Nanobody design against Deinococcus bis(5'-nucleosyl)-tetraphosphatase

The starting design was a 120-residue nanobody (VHH), modelled against a largely helical face of the symmetrical bis(5'-nucleosyl)-tetraphosphatase from Deinococcus. All structures and outcomes here were computed, not measured, with each effect judged by comparing predicted interfaces.

Target sequence: MVKPRRFEHVLRVAELARDIALAGGLDAERAYLAGILHDVARDLPDHELLRLAPPECDIDSAHPLALHGRAGRTLLEHWGVTDRIILEAVEDHTTGPRAGNPVSACVYIADVSEPGRGVNDDIRALALTDLNAALSRAITSKVIYLQGRHIQVHPRTLQTYRTLQP

Starting nanobody: QVQLQESGGGLVQAGGSLRLSCAASGSTGNKIRMGWYRQAPGKQRELVAAIYGNGKTGYANSVKGRFTISRDNAANTVYLQMNSLKPEDTAVYYCNVLGIGGGRRLKLYWGQGTQVTVSS

Computed backbone of the complex, before any changes:
């Protein structure tokens, strides 16, 4: 069973991702659909996450929740979804969007800044005028926060961070 | 092309029960998620319940323990059993299906809505 707060969060993410995409002249329908689906694996137990998304690094093995984006992609592929833009957006929502997928960026930003989060209002507002700037701020802040606390940053997050550097 | 038709709404006393049905017609390819949303006057639309392709269900906190979502794949129908109804459950209830339509694209389908009114 998906937790009630997760249900409300999912709707708010989908609506915000659509709005960000509309503001940027991007594919709002895909952004909405990816938002609806992004947390499909979020509340699975660790052993199911590990089964659906084999670890790629020590962080994945130690903290299987990091896998729920990749596990979500596996579930959707099992159900017949073939849309790479949506699949990538779901996969990358936990660790950061890959280059060349602005729909994934919309979903990532919506996930961390939707109104029910109670934080990141500045990032949400920035995304409606400059998605790339909002993404750079969100990813950079995450990397700095984790490094300042001596917490290992996920390799995929570092990949996203590198793609945002000039 | 999927068309959705809700039924089972109406007027009921507080504490009563209703069962909503949503029949889908057209292409029935894989349905990723089926659900119920509601919208009360002057309120934002909210997710009430959903059932996923793997049978997993989810409920909004406001209805958990009172509402049950289920489906009949043979009849292409999703149901919402609503028990212990309260006046705050008064809303238009919309059926929603996320499925794979023609051309293997994900599509989101909405019903027309059915009114549920719970009197005190």

Residues are numbered sequentially along each chain, not by an antibody scheme. The nanobody's CDR1 lay against target Trp79, Val81 and Ile36, while CDR2 stretched from the target's N-terminus past Phe7 and Val40 to Trp79. CDR3 covered target Tyr32, Leu37, Gly80, Val81 and Ile86, and framework residues met target Met1, Pro4, Phe7 and Leu11. Each variant was built on the best design so far and compared with it.

Variant 1. Tyr52Leu replaced a CDR2 ring that rested against target Phe7 and Val40. In silico, the variant performed about the same as the starting design and was not kept. Leucine only grazed target Val2 and Val40, which suggests that the tyrosine's contacts had contributed little.

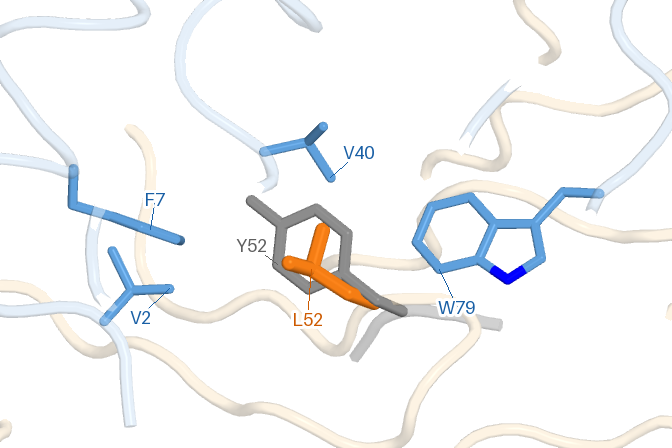
Tyr52Leu near target Val2, Phe7, Val40 and Trp79, with the old side chain in gray, the new one in orange and the target's residues in blue. In every panel, a dashed line is a polar contact in that particular model; the text counts only contacts that most of the models share.

Variant 2. Ile100His changed a CDR3 residue that lay against target Gly80. The predicted effect was neutral, so isoleucine stayed. Histidine brushed target Gly80, Val81 and Thr82. Elsewhere, binder Tyr37 gained a hydrogen bond to target Tyr32, and binder Lys56 and Leu98 reached target Val2 and Leu33, respectively. These gains may have offset the looser fit.

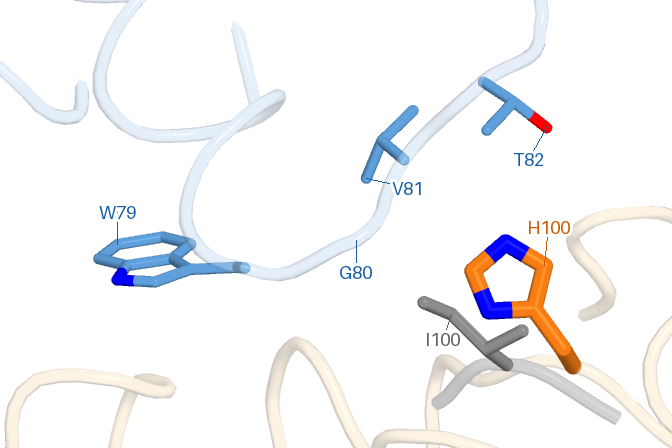
Ile100His beside target Trp79, Gly80, Val81 and Thr82.

Variant 3. Ile32Trp/Leu106Tyr enlarged two hydrophobic residues: Ile32 in CDR1 had touched target Trp79 and Val81, and Leu106 in CDR3 had touched target Val81 and Ile86. The pair underperformed the starting design by a wide margin in silico and was dropped. The model could not place this nanobody with confidence. Two large rings may have crowded the area around target Val81, but neither swap can be blamed individually.

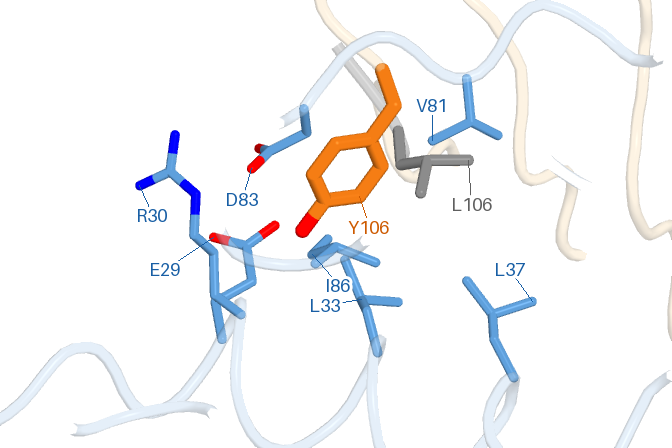
Leu106Tyr among target Leu33, Leu37, Val81 and Ile86.

Variant 4. Tyr59Asn removed a CDR2 ring that leaned on target Met1. The computed result was essentially unchanged, and the swap was set aside. Asparagine made only glancing contact with target Pro4 and Phe7, and binder Lys64 also lost touch with target Met1. Contact with that terminal methionine thus seemed dispensable.

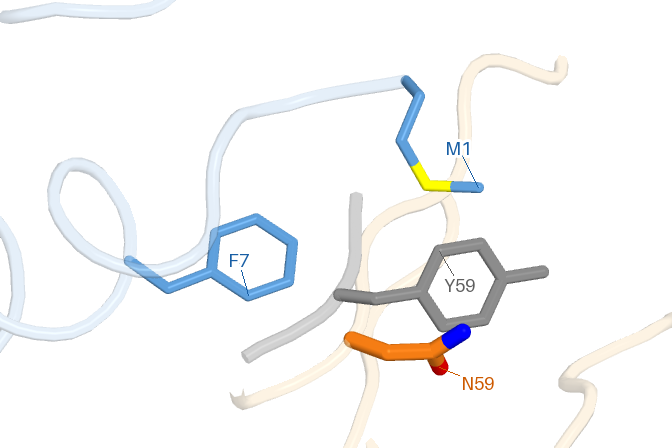
Tyr59Asn with target Met1 and Phe7.

Variant 5. Arg105Gln removed a positive charge in CDR3 that sat close to the like charge of target Arg30. It made no appreciable difference in silico and was not adopted. Glutamine found no stable partner on the target. Any repulsion had probably been weak, as is common between flexible, water-exposed side chains.

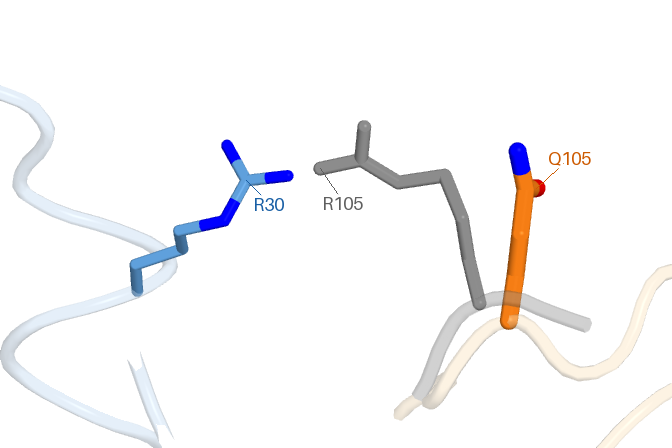
Arg105Gln and target Arg30.

Variant 6. Leu108Gly deleted the CDR3 side chain that rested on target Tyr32. The predicted effect was negative, and leucine was retained. Glycine barely reached target Glu29, and a new backbone hydrogen bond between binder Arg104 and target Thr82 did not compensate. The likely costs were lost hydrophobic contact and a more flexible loop.

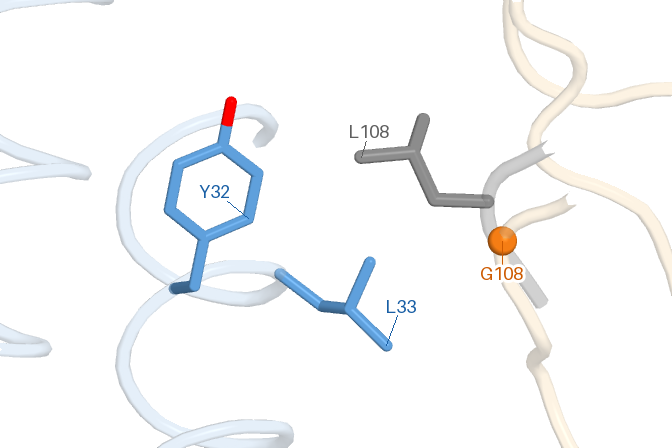
Leu108Gly next to target Tyr32 and Leu33.

Variant 7. Gly53Arg added a long side chain in CDR2, where glycine had only skimmed target Trp79. This variant outperformed the starting design in silico and became the best design so far. Arginine lay against the tryptophan, although binder Tyr37 lost target Leu11 and binder Lys64 lost target Met1. Arginine suits an indole ring, offering both an aliphatic stem and a flat cationic tip, which may explain the gain.

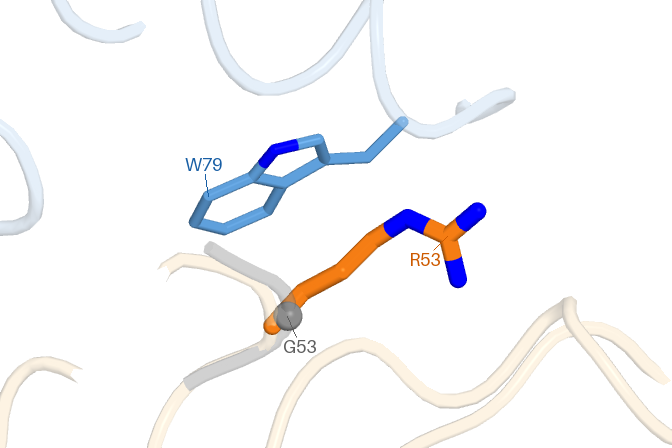
Gly53Arg alongside target Trp79.

Variant 8. Ile100Arg put a charge in place of the CDR3 isoleucine, which now contacted both target Gly80 and Val81. The variant underperformed in silico and was discarded. Arginine formed a hydrogen bond to the backbone of target Gly80 but gave up the close nonpolar contacts, and binder Leu106 lost its contact with target Leu33. Since histidine had been tolerated, the problem may have been arginine's length or charge more than polarity alone.

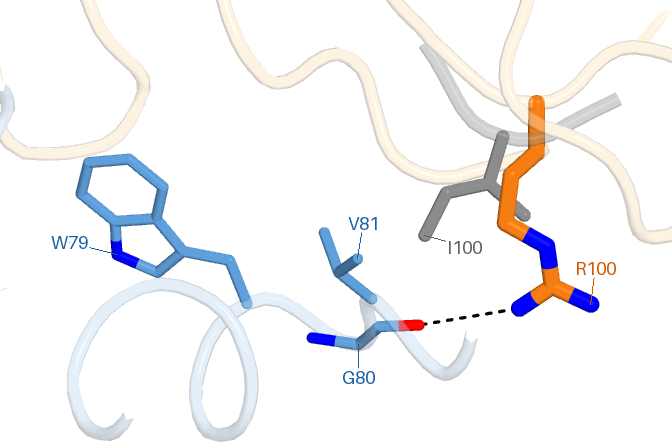
Ile100Arg near target Trp79, Gly80 and Val81.

Variant 9. Asn54Lys lengthened a CDR2 residue that nestled against target Trp79. Its predicted effect was strongly negative, so asparagine remained. Lysine held no consistent contact with the target, and binder Tyr52 came away from target Val40. The short, neutral asparagine probably fitted beside the ring, and may have supported the CDR2 turn, in a way that a long cation could not.

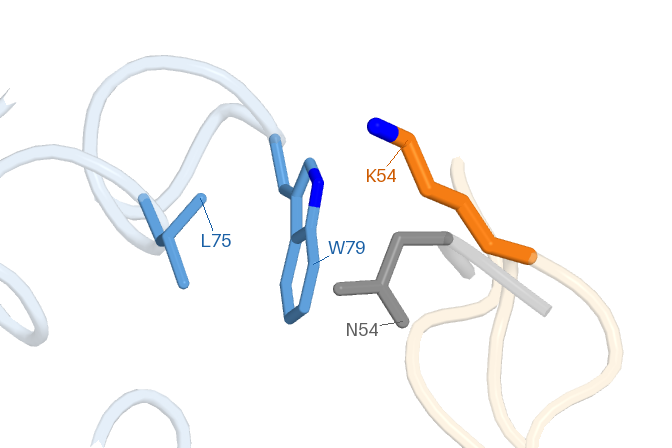
Asn54Lys with target Leu75 and Trp79.

Variant 10. Leu106Lys introduced a charge at the CDR3 position that now sat against target Leu33. In silico it badly underperformed the best design so far and was rejected. No reliable binding arrangement was predicted. The leucine had faced a hydrophobic patch, where a lysine would probably lose its surrounding water without finding a charged partner.

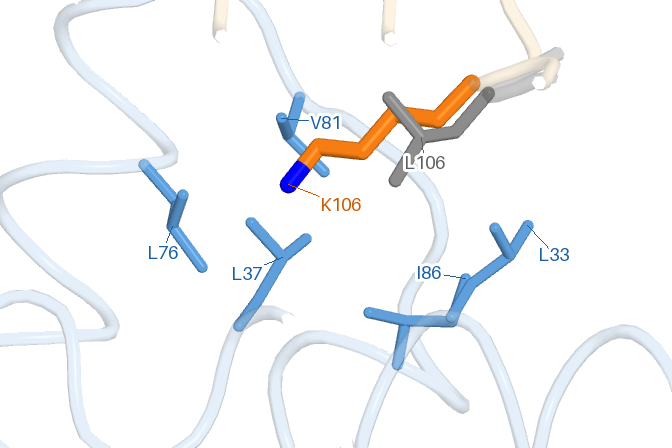
Leu106Lys, laid onto the earlier design's pose, among target Leu33, Leu37, Leu76, Val81 and Ile86.

Variant 11. Lys56Tyr/Gly58Ile altered two CDR2 positions. Lys56 had lain along target Met1 and Val2, and Gly58 had lightly touched target Val2 and Phe7. Together they had a negative predicted effect, and neither was carried forward. The new tyrosine met target Val2 and Val40, and the isoleucine met target Phe7. Binder Tyr52 gained a hydrogen bond to the backbone of target Ile36, but binder Ala50 lost target Phe7. The added bulk may have displaced an existing fit, though the two swaps were not tested separately.

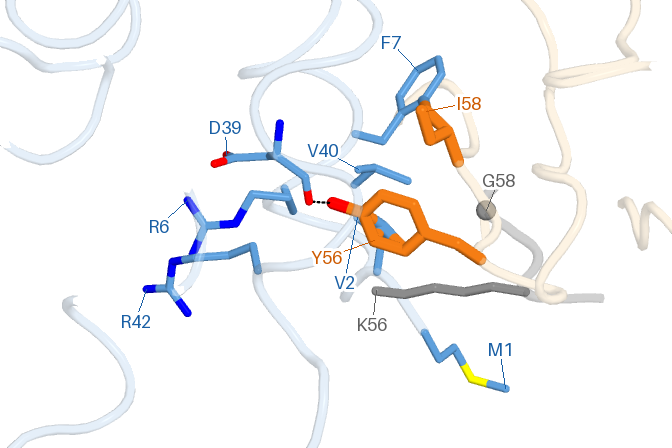
Lys56Tyr/Gly58Ile near target Met1, Val2, Phe7 and Val40.

Variant 12. Ile100Leu/Leu106Phe kept both CDR3 positions hydrophobic. Ile100 had been in contact with target Gly80 and Val81, and Leu106 with target Leu33. The predicted effect was negative and large, and both swaps were abandoned. Leucine preserved the contacts at position 100, while phenylalanine reached target Leu33, Leu37, Val81 and Ile86. Binder Leu98 and Arg104 also gained contacts, but binder Ile32 lost target Val81. These contacts do not explain so large a drop. Crowding by the ring would be consistent with variant 3, but neither variant isolated it.

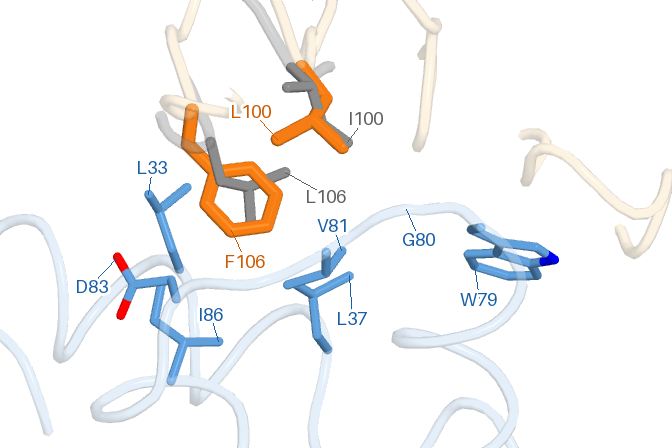
Ile100Leu/Leu106Phe with target Leu33, Leu37, Gly80, Val81 and Ile86.

Variant 13. Thr57Ala trimmed a CDR2 residue whose backbone was hydrogen-bonded to the backbone of target Val2. The predicted effect was positive, and the swap joined Gly53Arg in the best design so far. Alanine kept that bond. Binder Tyr52 and Lys56 gained hydrogen bonds to the backbones of target Ile36 and Asp39, respectively, and binder Leu106 regained target Val81. The smaller side chain may have let CDR2 settle more favorably.

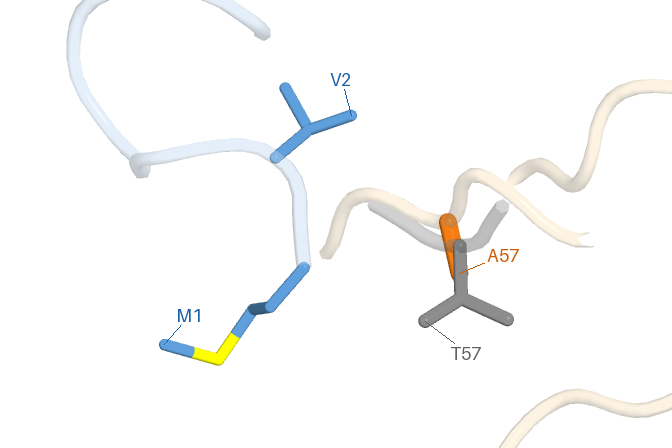
Thr57Ala beside target Met1 and Val2.

Variant 14. Tyr52Trp/Tyr59Thr exchanged two CDR2 tyrosines. Tyr52 had touched target Val40 and hydrogen-bonded to the backbone of target Ile36, whereas Tyr59 had only brushed target Phe7. The pair outperformed the best design so far in silico, and both swaps were kept. Tryptophan spanned target Leu37, Val40 and Trp79, while threonine just skimmed target Pro4 and Phe7. The hydrogen bonds from binder positions 52 and 56 disappeared, as did the contacts of binder Leu106 with target Val81 and binder Leu108 with target Leu33. Broader hydrophobic coverage by the indole is a plausible reason for the gain, but a contribution from threonine cannot be excluded.

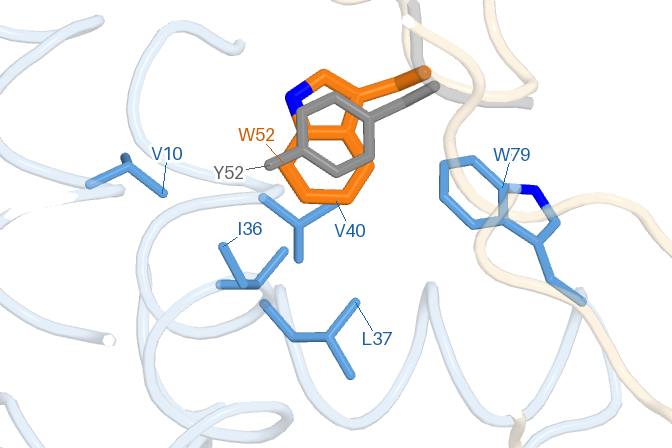
Tyr52Trp among target Val10, Ile36, Leu37, Val40 and Trp79.

Variant 15. Arg53Val put a short, branched side chain in place of the CDR2 arginine lying on target Trp79. It underperformed in silico, so arginine stayed. Valine still touched the tryptophan, and binder Leu108 regained target Leu33, but binder Arg33 lost target Ile36. Taken with variant 7, this suggested that arginine's reach or charge mattered more than simply touching the ring.

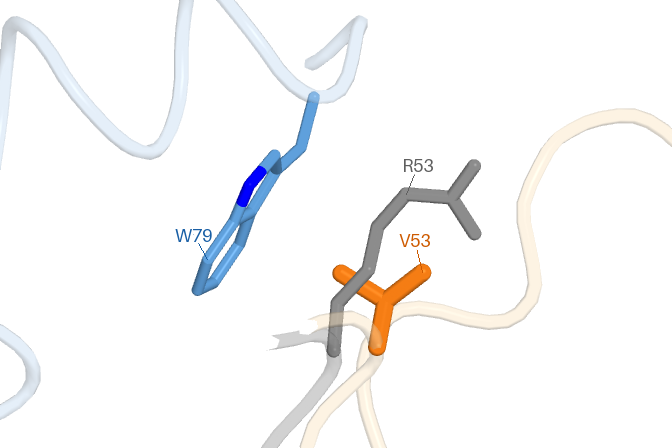
Arg53Val against target Trp79.

Variant 16. Arg104Glu reversed the charge of a CDR3 residue at the fringe of target Gly80 and Thr82. The predicted effect was negative, and the swap was not retained. Glutamate kept only a faint contact with target Thr82. Such sparse contacts do not explain the result, although longer-range electrostatics could have contributed.

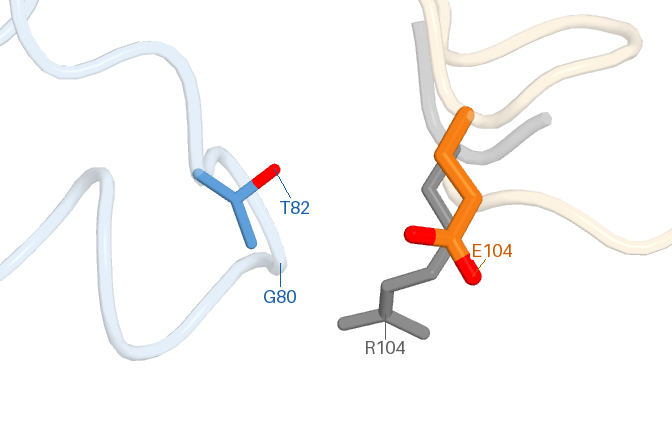
Arg104Glu near target Gly80 and Thr82.

Variant 17. Leu108Phe enlarged the CDR3 residue resting on target Tyr32. In silico, the variant underperformed the best design so far and was left out. Phenylalanine covered target Tyr32 and Leu33, while binder Trp52 took up contact with target Ile36 and binder Arg33 lost it. Since glycine had also fared worse, this position appeared to prefer a medium-sized aliphatic side chain.

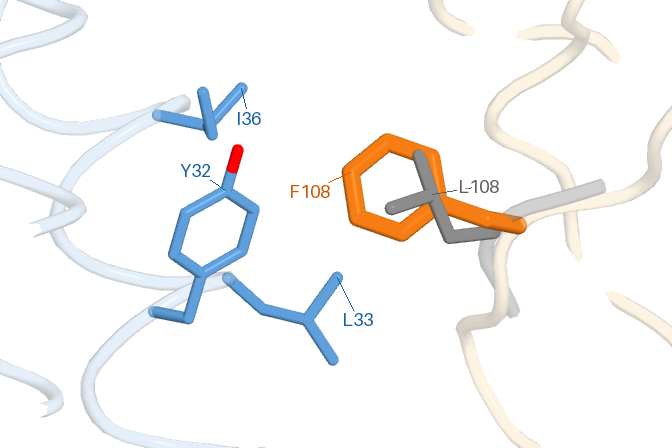
Leu108Phe with target Tyr32, Leu33 and Ile36.

The overall best design was variant 14, carrying Tyr52Trp/Gly53Arg/Thr57Ala/Tyr59Thr, all in CDR2. It far outperformed the starting design in silico, and its interface was predicted with confidence.

Final nanobody: QVQLQESGGGLVQAGGSLRLSCAASGSTGNKIRMGWYRQAPGKQRELVAAIWRNGKAGTANSVKGRFTISRDNAANTVYLQMNSLKPEDTAVYYCNVLGIGGGRRLKLYWGQGTQVTVSS

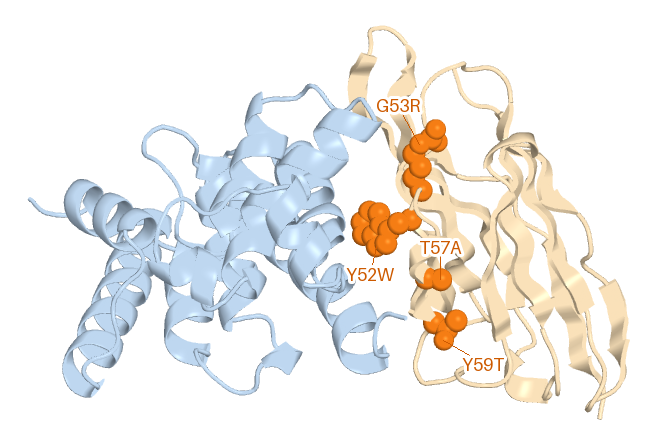
The final complex, with the target in pale blue, the binder in pale orange and the side chains that differ from the start as orange spheres.

The predictions favored a binder that surrounded target Trp79 and covered the neighboring hydrophobic surface. Binder Asn30, Ile32, Trp52, Arg53 and Asn54 all met that tryptophan. Position 53 did best with a long cationic side chain and position 54 with its short amide. A large aromatic at 52, tested together with threonine at 59, extended the contact to target Leu37 and Val40. At 57, a small side chain was preferred, with the backbone bonding to target Val2. Binder Leu47 and Ala50 covered target Phe7, while positions 59 and 105 tolerated neutral polar swaps.

In CDR3, the predictions favored keeping the aliphatic residues: Leu106 on target Leu33, Leu108 on target Tyr32 and Ile100 on target Gly80, although histidine was tolerated at 100. They argued against lysine at binder positions 54 or 106, arginine at 100, glutamate at 104, and glycine or phenylalanine at 108. Paired swaps that added bulk at 56 and 58, or that included a ring at 106, also fared worse, so extra contacts alone were no guarantee of a better predicted interface.